Client: The target is the chemotaxis protein CheW from Spirochaetota: MAKQFVTFLMSDELYGIDIFNTQEIIRLPDLTPIPNSLEYVEGIINLRGNIIPVINLEKKFHMVSGMKNKREIIIIRAFNSLLGIIVNKVFRVIQVEESEIAQPPSILSGIEEEYIKGVTRIDDNSKVVILLDIEKMFFEEEVKNLQKMGG

The starting minibinder is: MKKELSVSLEDNGVKVKDLRKFLKGHEAFKNLEDYQELIDEIPDDATEIFFTEKGSFFIITDDGVSAFHIENPEEFLKDLKEFIEKSKKQ

Structure prediction before any mutation:
């Protein structure tokens, strides 16, 4: 069964999120900072009346991060809540057969193994895409607490 | 039985300029200035649209993706299907 992923650039690598977890894609607006927030929360936005926390995955994955090249936010659905994922650039939708998803090598990307669905290759195997598992990257209680910060 | 729609624009005779006009005039978008700007920026080389039952509408190009949230997905899907059928008859 083929699955579709929205791909994006982050820390010079390609990542993918299941298209069914993606609500919309917006340009990066001014963020409202939250005092005493979690390290990986860059702030909040007001999107048509919805207060949405904006998450920096580089910080959540304990990578070196900066805001310099951040251009877009992917609005995702997680545990019946909305979160924003700040990214450098959204690329394409790709279609991947389950048989084309390989297990990631341990510590390949420095990301916790449980956060990764797998890896796949595109463009005649010239590009590697790291497929993320939204439901495993966040705990339900974590998402509830993030929403409380915004409200 | 899925309430999803995946459509090749070329295969269904959909011109991107007509798609932009349909979207800009639709109740889901006509009063949302941010979306009006994003619709105007849809490239002429868009190849595919994809709509999900959760109300996400994607416009896919070779080098990018636009994605919009639809508050009333059942109504939008009906109107989208009518638009595509009209385009096929052209």
């Amino acid at each position: 069964m083929a699955k579709q992923f929205v791909t994006f650039l982050m820390s010079d690598e390609l990542y993918g999120i299941d298209i069914f977890n993606t609500q919309e894609i917006i340009r990066l607006p001014d963020l409202t900072p939250i005092p005493n927030s979690l390290e990986y929360v860059e702030g909040i936005i007001n999107l048509r009346g919805n207060i949405i926390p904006v998450i920096n995955l580089e910080k959540k994955f304990h990578m070196v991060s900066g805001m310099k090249n951040k251009r877009e936010i992917i609005i995702i659905r997680a545990f019946n809540s909305l979160l924003g994922i700040i990214v450098n650039k959204v690329f394409r939708v790709i279609q991947v057969e389950e048989s084309e998803i390989a297990q990631p090598p341990s510590i390949l990307s420095g990301i916790e193994e449980e956060y990764i669905k797998g890896v796949t290759r595109i463009d005649d195997n010239s590009k590697v895409v790291i497929l993320l598992d939204i439901e495993k990257m966040f705990f339900e209680e974590e998402v509830k607490n993030l929403q409380k910060m915004g409200g | 039985m899925k309430k999803e729609l995946s459509v090749s624009l070329e295969d269904n005779g959909v011109k991107v300029k007509d798609l932009r006009k349909f979207l800009k005039g639709h109740e889901a978008f006509k009063n949302l200035e941010d979306y009006q700007e994003l619709i105007d920026e849809i490239p002429d080389d868009a190849t595919e649209i994809f709509f999900t039952e959760k109300g996400s509408f994607f416009i896919i190009t070779d080098d990018g993706v636009s994605a919009f949230h639809i508050e009333n997905p059942e109504e939008f899907l009906k109107d989208l299907k009518e638009f595509i059928e009209k385009s096929k008859k052209q």

Consultant: All structures and binding effects discussed here are computed predictions, not measurements.

Client: Summarise what Glu4Lys + Phe58Trp does to binding.

Consultant: Predicted binding is greatly reduced. In the parent, meaning the best design so far, strand residue Glu4 rests on target Phe20, and Phe58 on target Ile19 and Thr22. The mutant has no reliable pose. Tryptophan may be too bulky, but the charge reversal could also matter.

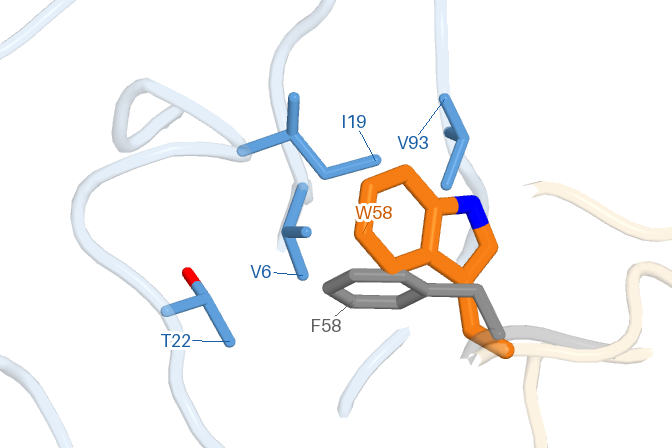
Phe58Trp overlaid on the parent's pose near Val6, Ile19, Thr22 and Val93, with the old side chain gray, the new orange and target residues blue. Here and below, any dashes link polar atoms that lie close in one sampled model; some don't hold up in repeat predictions, and the text doesn't count them.

Client: Is binding lower or higher after Phe58Tyr + Asp63Glu?

Consultant: Far lower in the prediction, again without a trustworthy pose. Loop residue Asp63 only grazes target Phe91. Both mutants so far enlarge Phe58 and add polarity, suggesting a snug hydrophobic site, though neither isolates that replacement.

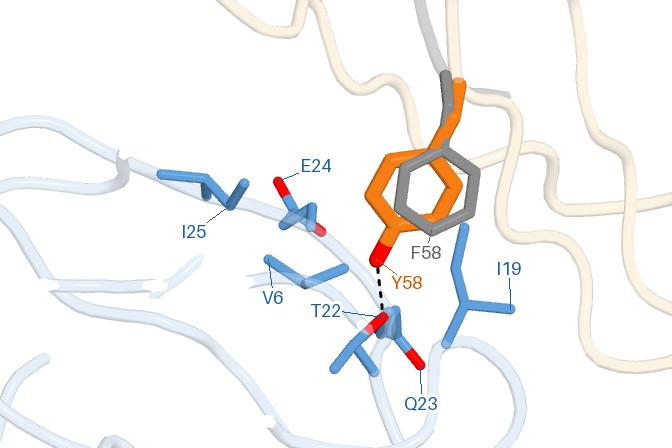
Phe58Tyr near target Val6, Ile19, Thr22 and Ile25.

Client: How does binding shift, if at all, with Val65Ser + Ala67Ser?

Consultant: The modelled shift is downward. In the binder's fourth strand, Val65 packs against target Val90 and Val93, while Ala67 pairs backbones with target Ile25. The serines hydrogen-bond to the target's Phe91 and Ile25 backbone, but valine's packing disappears, as does the backbone bond from binder Gly64 to Phe91. Hydroxyls probably suit this nonpolar surface poorly.

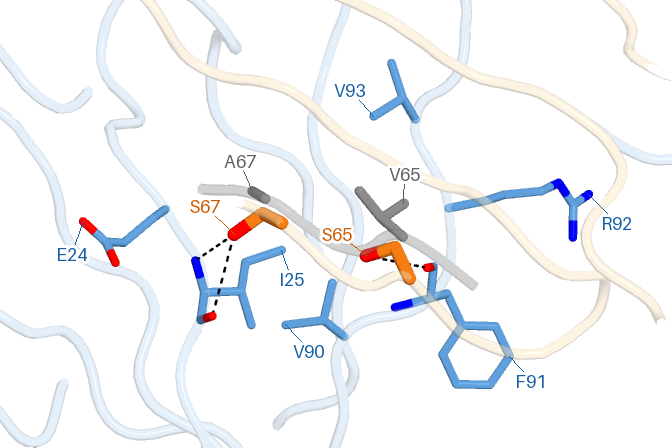
Val65Ser + Ala67Ser beside target Glu24, Ile25, Val90, Phe91 and Val93.

Client: Is Phe50Asn + Ile60Val a favourable change?

Consultant: It is predicted to be neutral, so the parent stays. In the second strand, Asn50 retains target Ile19 and trades Phe20 packing for a hydrogen bond to Gln4. In the third, Val60 keeps target Val93 and adds Arg92. Gains and losses may cancel.

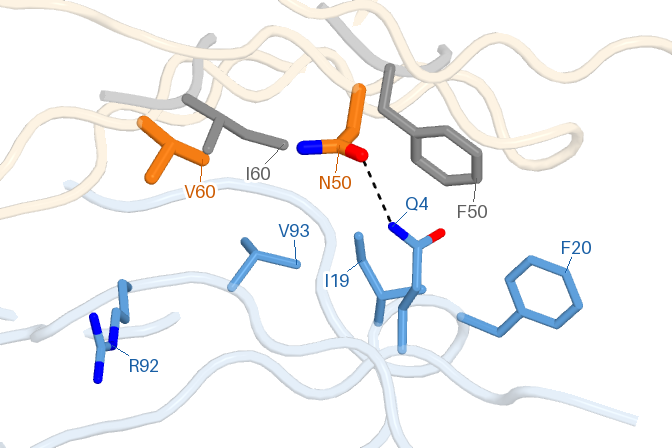
Phe50Asn + Ile60Val with target Gln4, Ile19, Phe20, Arg92 and Val93.

Client: Evaluate Glu41Tyr + Thr52Phe against the parent.

Consultant: It is expected to underperform badly, and its placement is uncertain. Helix residue Glu41 can no longer form its salt bridge with target Arg27, and a large ring replaces strand residue Thr52, which sits against target Phe20. Crowding is plausible, but either replacement could be responsible.

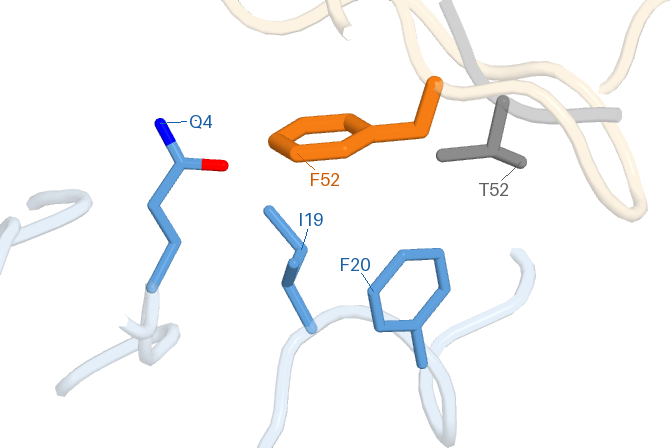
Thr52Phe near target Gln4, Ile19 and Phe20.

Client: What is the binding consequence of Gly64Glu?

Consultant: Predicted binding is unaltered, and the glycine stays. Either residue hydrogen-bonds to target Phe91 backbone to backbone, which probably explains why the side chain matters little.

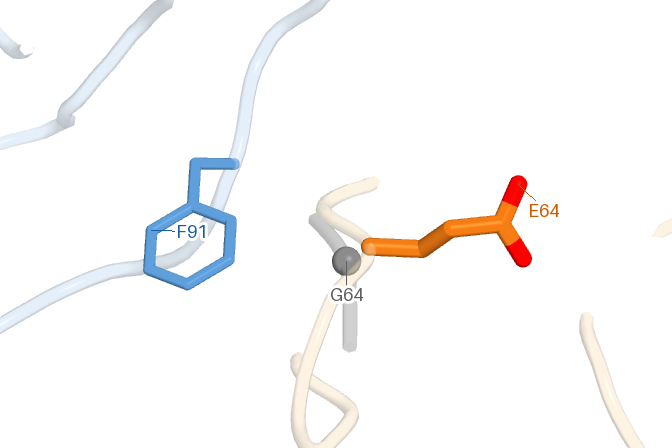
Gly64Glu next to target Phe91.

Client: Does Glu4Asn + Phe68Asn lower or raise binding?

Consultant: It lowers computed binding and leaves no dependable pose. In the parent, Glu4 lies on target Phe20, while Phe68 merely brushes target Gln23 and Glu24. Asparagine favours strands less than phenylalanine does, so the binder's own sheet may suffer.

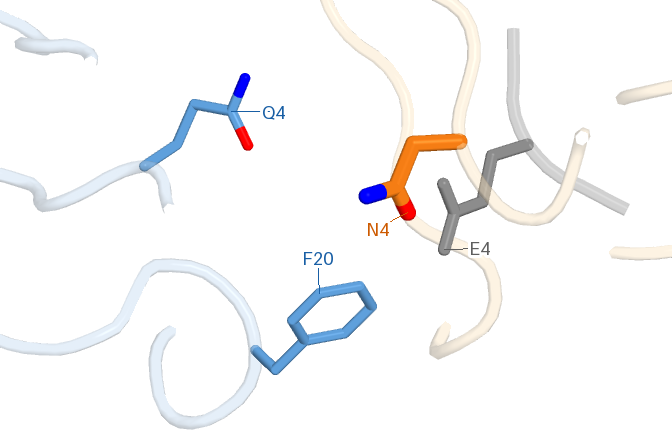
Glu4Asn near target Gln4 and Phe20.

Client: Which way, if any, does Thr61Ser move binding?

Consultant: Upward, as modelled, making this the new parent. Thr61, in the third strand, has no persistent target contact, and serine only skims target Arg92. The contacts do not explain the gain.

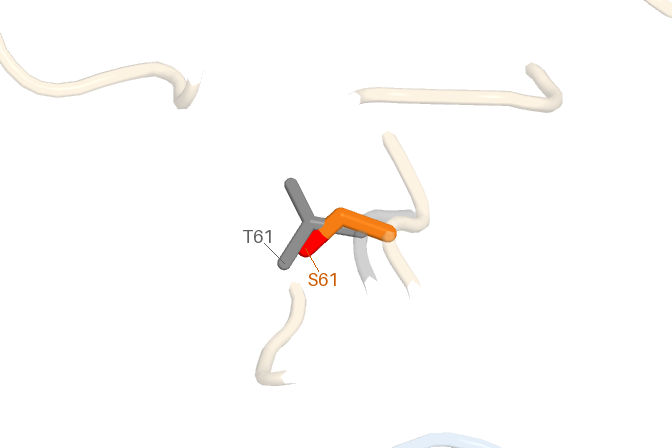
Thr61Ser, with no target residue close enough to be drawn.

Client: Would you call Tyr35Trp + Phe50Tyr favourable?

Consultant: Neither favourable nor harmful in the prediction, so it is not kept. Helix residue Tyr35 hydrogen-bonds to target Glu24 and Arg48, whereas tryptophan stacks against Arg48, perhaps compensating. Tyr50 holds target Ile19 but gives up Phe20.

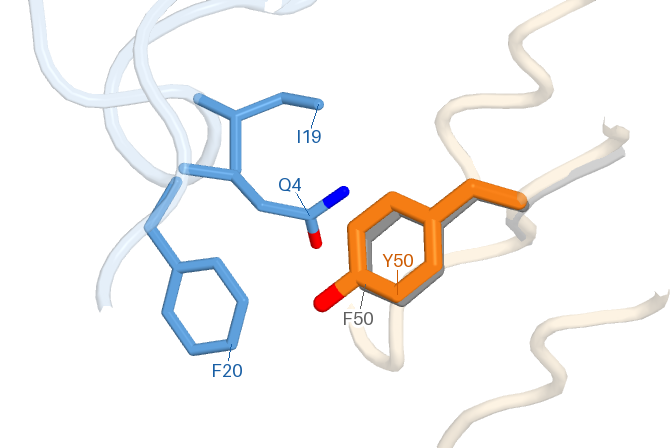
Phe50Tyr beside target Gln4, Ile19 and Phe20.

Client: How does Glu4Tyr compare with the parent?

Consultant: It is expected to match the parent, which stays. Glu4 now makes only glancing contact with target Phe20. Tyrosine packs against that ring, but the extra aromatic contact brings no evident benefit.

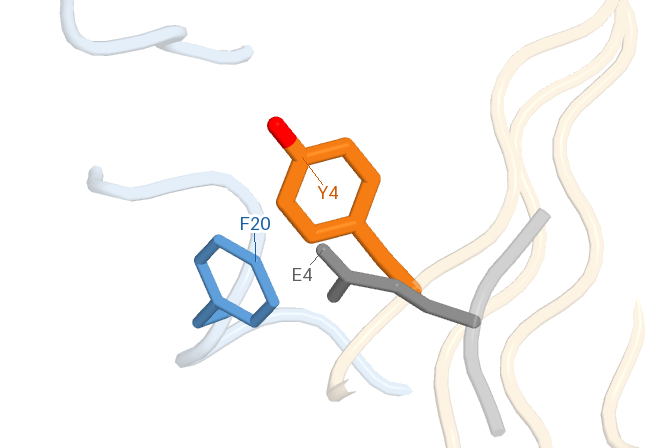
Glu4Tyr against target Phe20.

Client: Sum up the effect of Asp63Phe + Val65Met.

Consultant: Predicted binding is sharply reduced, with no credible pose. The parent's Val65 nestles among target Ile25, Val90 and Val93, where a longer methionine may not fit. Phe63 also replaces a charged loop residue near target Phe91, so the cause remains ambiguous.

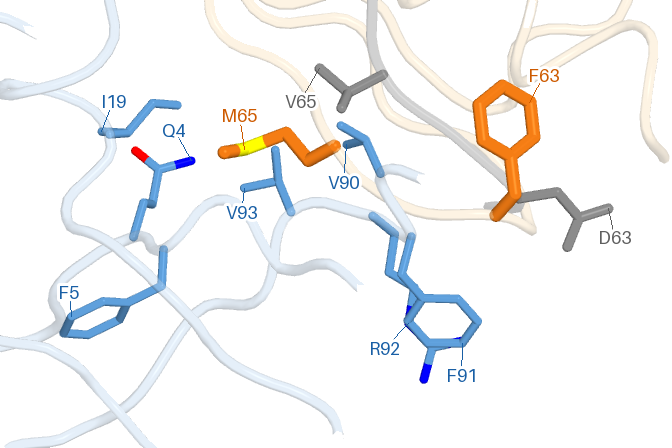
Asp63Phe + Val65Met overlaid on the parent's pose near target Val90, Phe91, Arg92 and Val93.

Client: Is binding lower or higher with Phe68Tyr?

Consultant: Neither; computed binding is essentially the same, and the parent stands. Both rings hardly reach target Gln23 and Glu24, and the added hydroxyl finds no partner on the target.

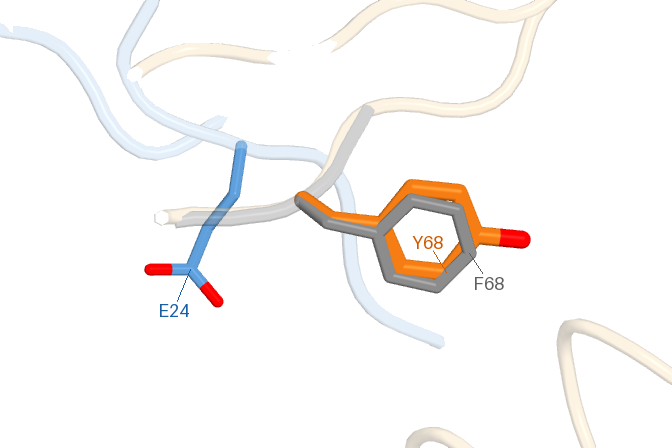
Phe68Tyr near target Glu24.

Client: Does binding shift with Glu48Tyr?

Consultant: It shifts steeply downward in the prediction. Either side chain at this second-strand position scarcely meets target Gln4. Elsewhere, binder Lys54 loses its backbone hydrogen bond to target Arg77, but the contacts hardly account for so large a drop.

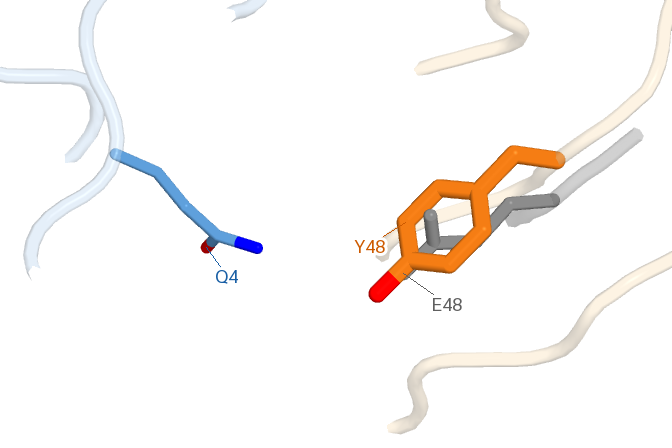
Glu48Tyr near target Gln4.

Client: Is Glu41Ile + Phe50Ile favourable for binding?

Consultant: Yes, it is predicted to be favourable and becomes the parent. Ile41 forfeits the salt bridge to target Arg27, so that bridge is evidently dispensable. Ile50 keeps target Ile19 and releases Phe20, which binder Met1 and Lys3 now cover, with Lys3 also hydrogen-bonding to target Gln4. The smaller side chain may make room for them, though neither replacement is tested alone.

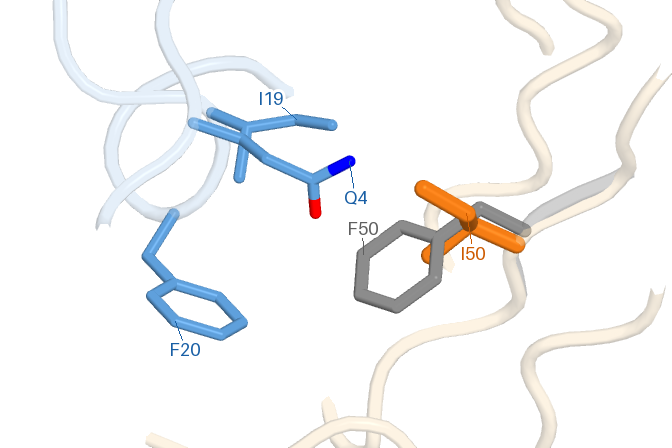
Phe50Ile with target Gln4, Ile19 and Phe20.

Client: Assess Ser8Asn + Ile60Asn relative to the parent.

Consultant: It is expected to outperform the parent and takes its place. Position 8, in the first strand, has no lasting target contact either way. Asn60 preserves isoleucine's packing on target Val93 and adds a hydrogen bond to its backbone, a plausible but unisolated source of the gain. Binder Glu37 also picks up a salt bridge with target Arg27.

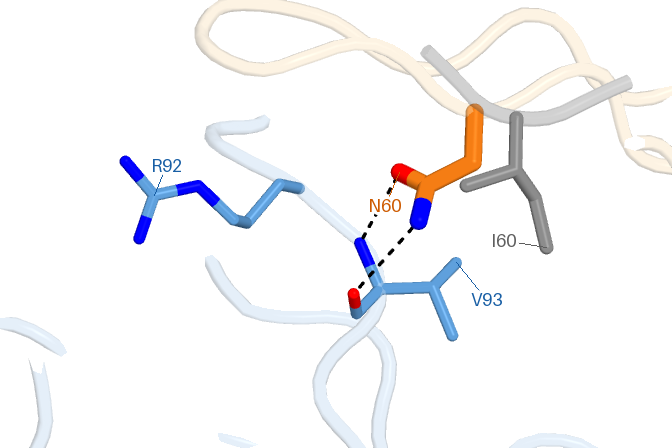
Ile60Asn beside target Arg92 and Val93.

Client: What does Leu38Lys + Glu74Asp mean for binding?

Consultant: Modelled binding is about the same, so the parent remains. Helix residue Leu38 only grazes target Ile25 and Arg27, whereas lysine forms a salt bridge with Glu24 and hydrogen-bonds to the Ile25 backbone. However, binder Tyr35 loses its bond to Glu24, and Met1 and Lys3 lose contacts, perhaps offsetting this. Position 74 has no steady target contact.

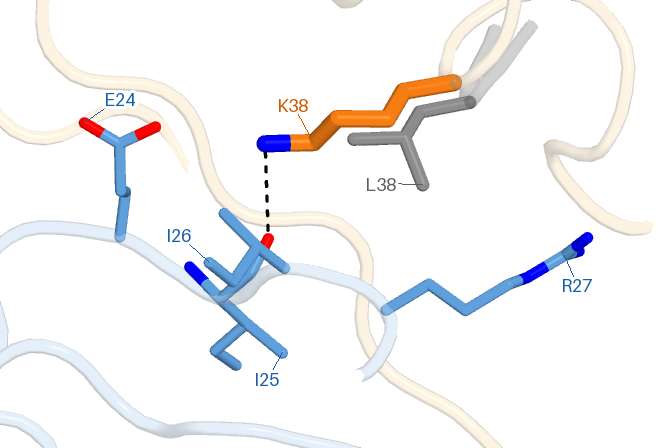
Leu38Lys near target Glu24, Ile25, Ile26 and Arg27.

Client: Which design is best overall?

Consultant: The one carrying Ser8Asn + Glu41Ile + Phe50Ile + Ile60Asn + Thr61Ser, with a confidently modelled interface and far better predicted binding than the start: MKKELSVNLEDNGVKVKDLRKFLKGHEAFKNLEDYQELIDIIPDDATEIIFTEKGSFFINSDDGVSAFHIENPEEFLKDLKEFIEKSKKQ

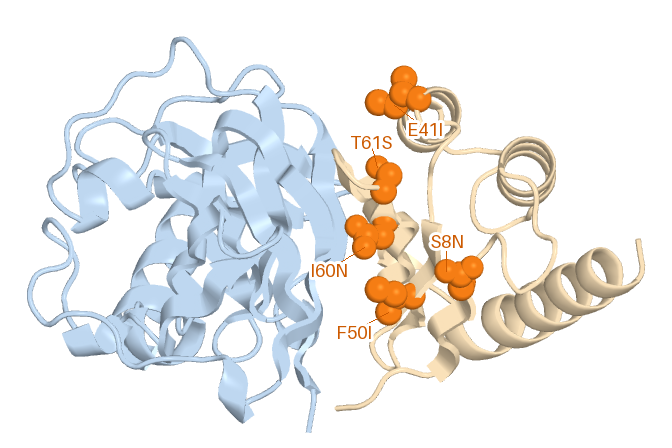
The final complex, with the target pale blue, the binder pale orange and side chains that differ from the start as orange spheres.

Client: What does this target want from a binder?

Consultant: The predictions favour a strand that pairs with the target's Phe91 and Ile25 backbone through binder positions 64 and 67. Beside it, they favour compact, nonpolar Val65 against target Ile25, Val90 and Val93, and Phe58 against target Val6, Ile19 and Thr22. Binder position 50 tolerates varied side chains that reach target Ile19, with isoleucine in the best design, while Asn60 offers both packing and a hydrogen bond at target Val93.

Polar binder residues complete the interface: Ser56 bonds to target Thr22, Gln23 and Arg77, Tyr35 to Glu24 and Arg48, Glu37 to Arg27, and Asp63 to Lys89.

The predictions argue against tyrosine at binder position 48. From paired replacements only, they also discourage larger side chains at 52, 58 and 65, serines at 65 and 67, and asparagines at 4 and 68. Extra contacts alone do not guarantee better predicted binding.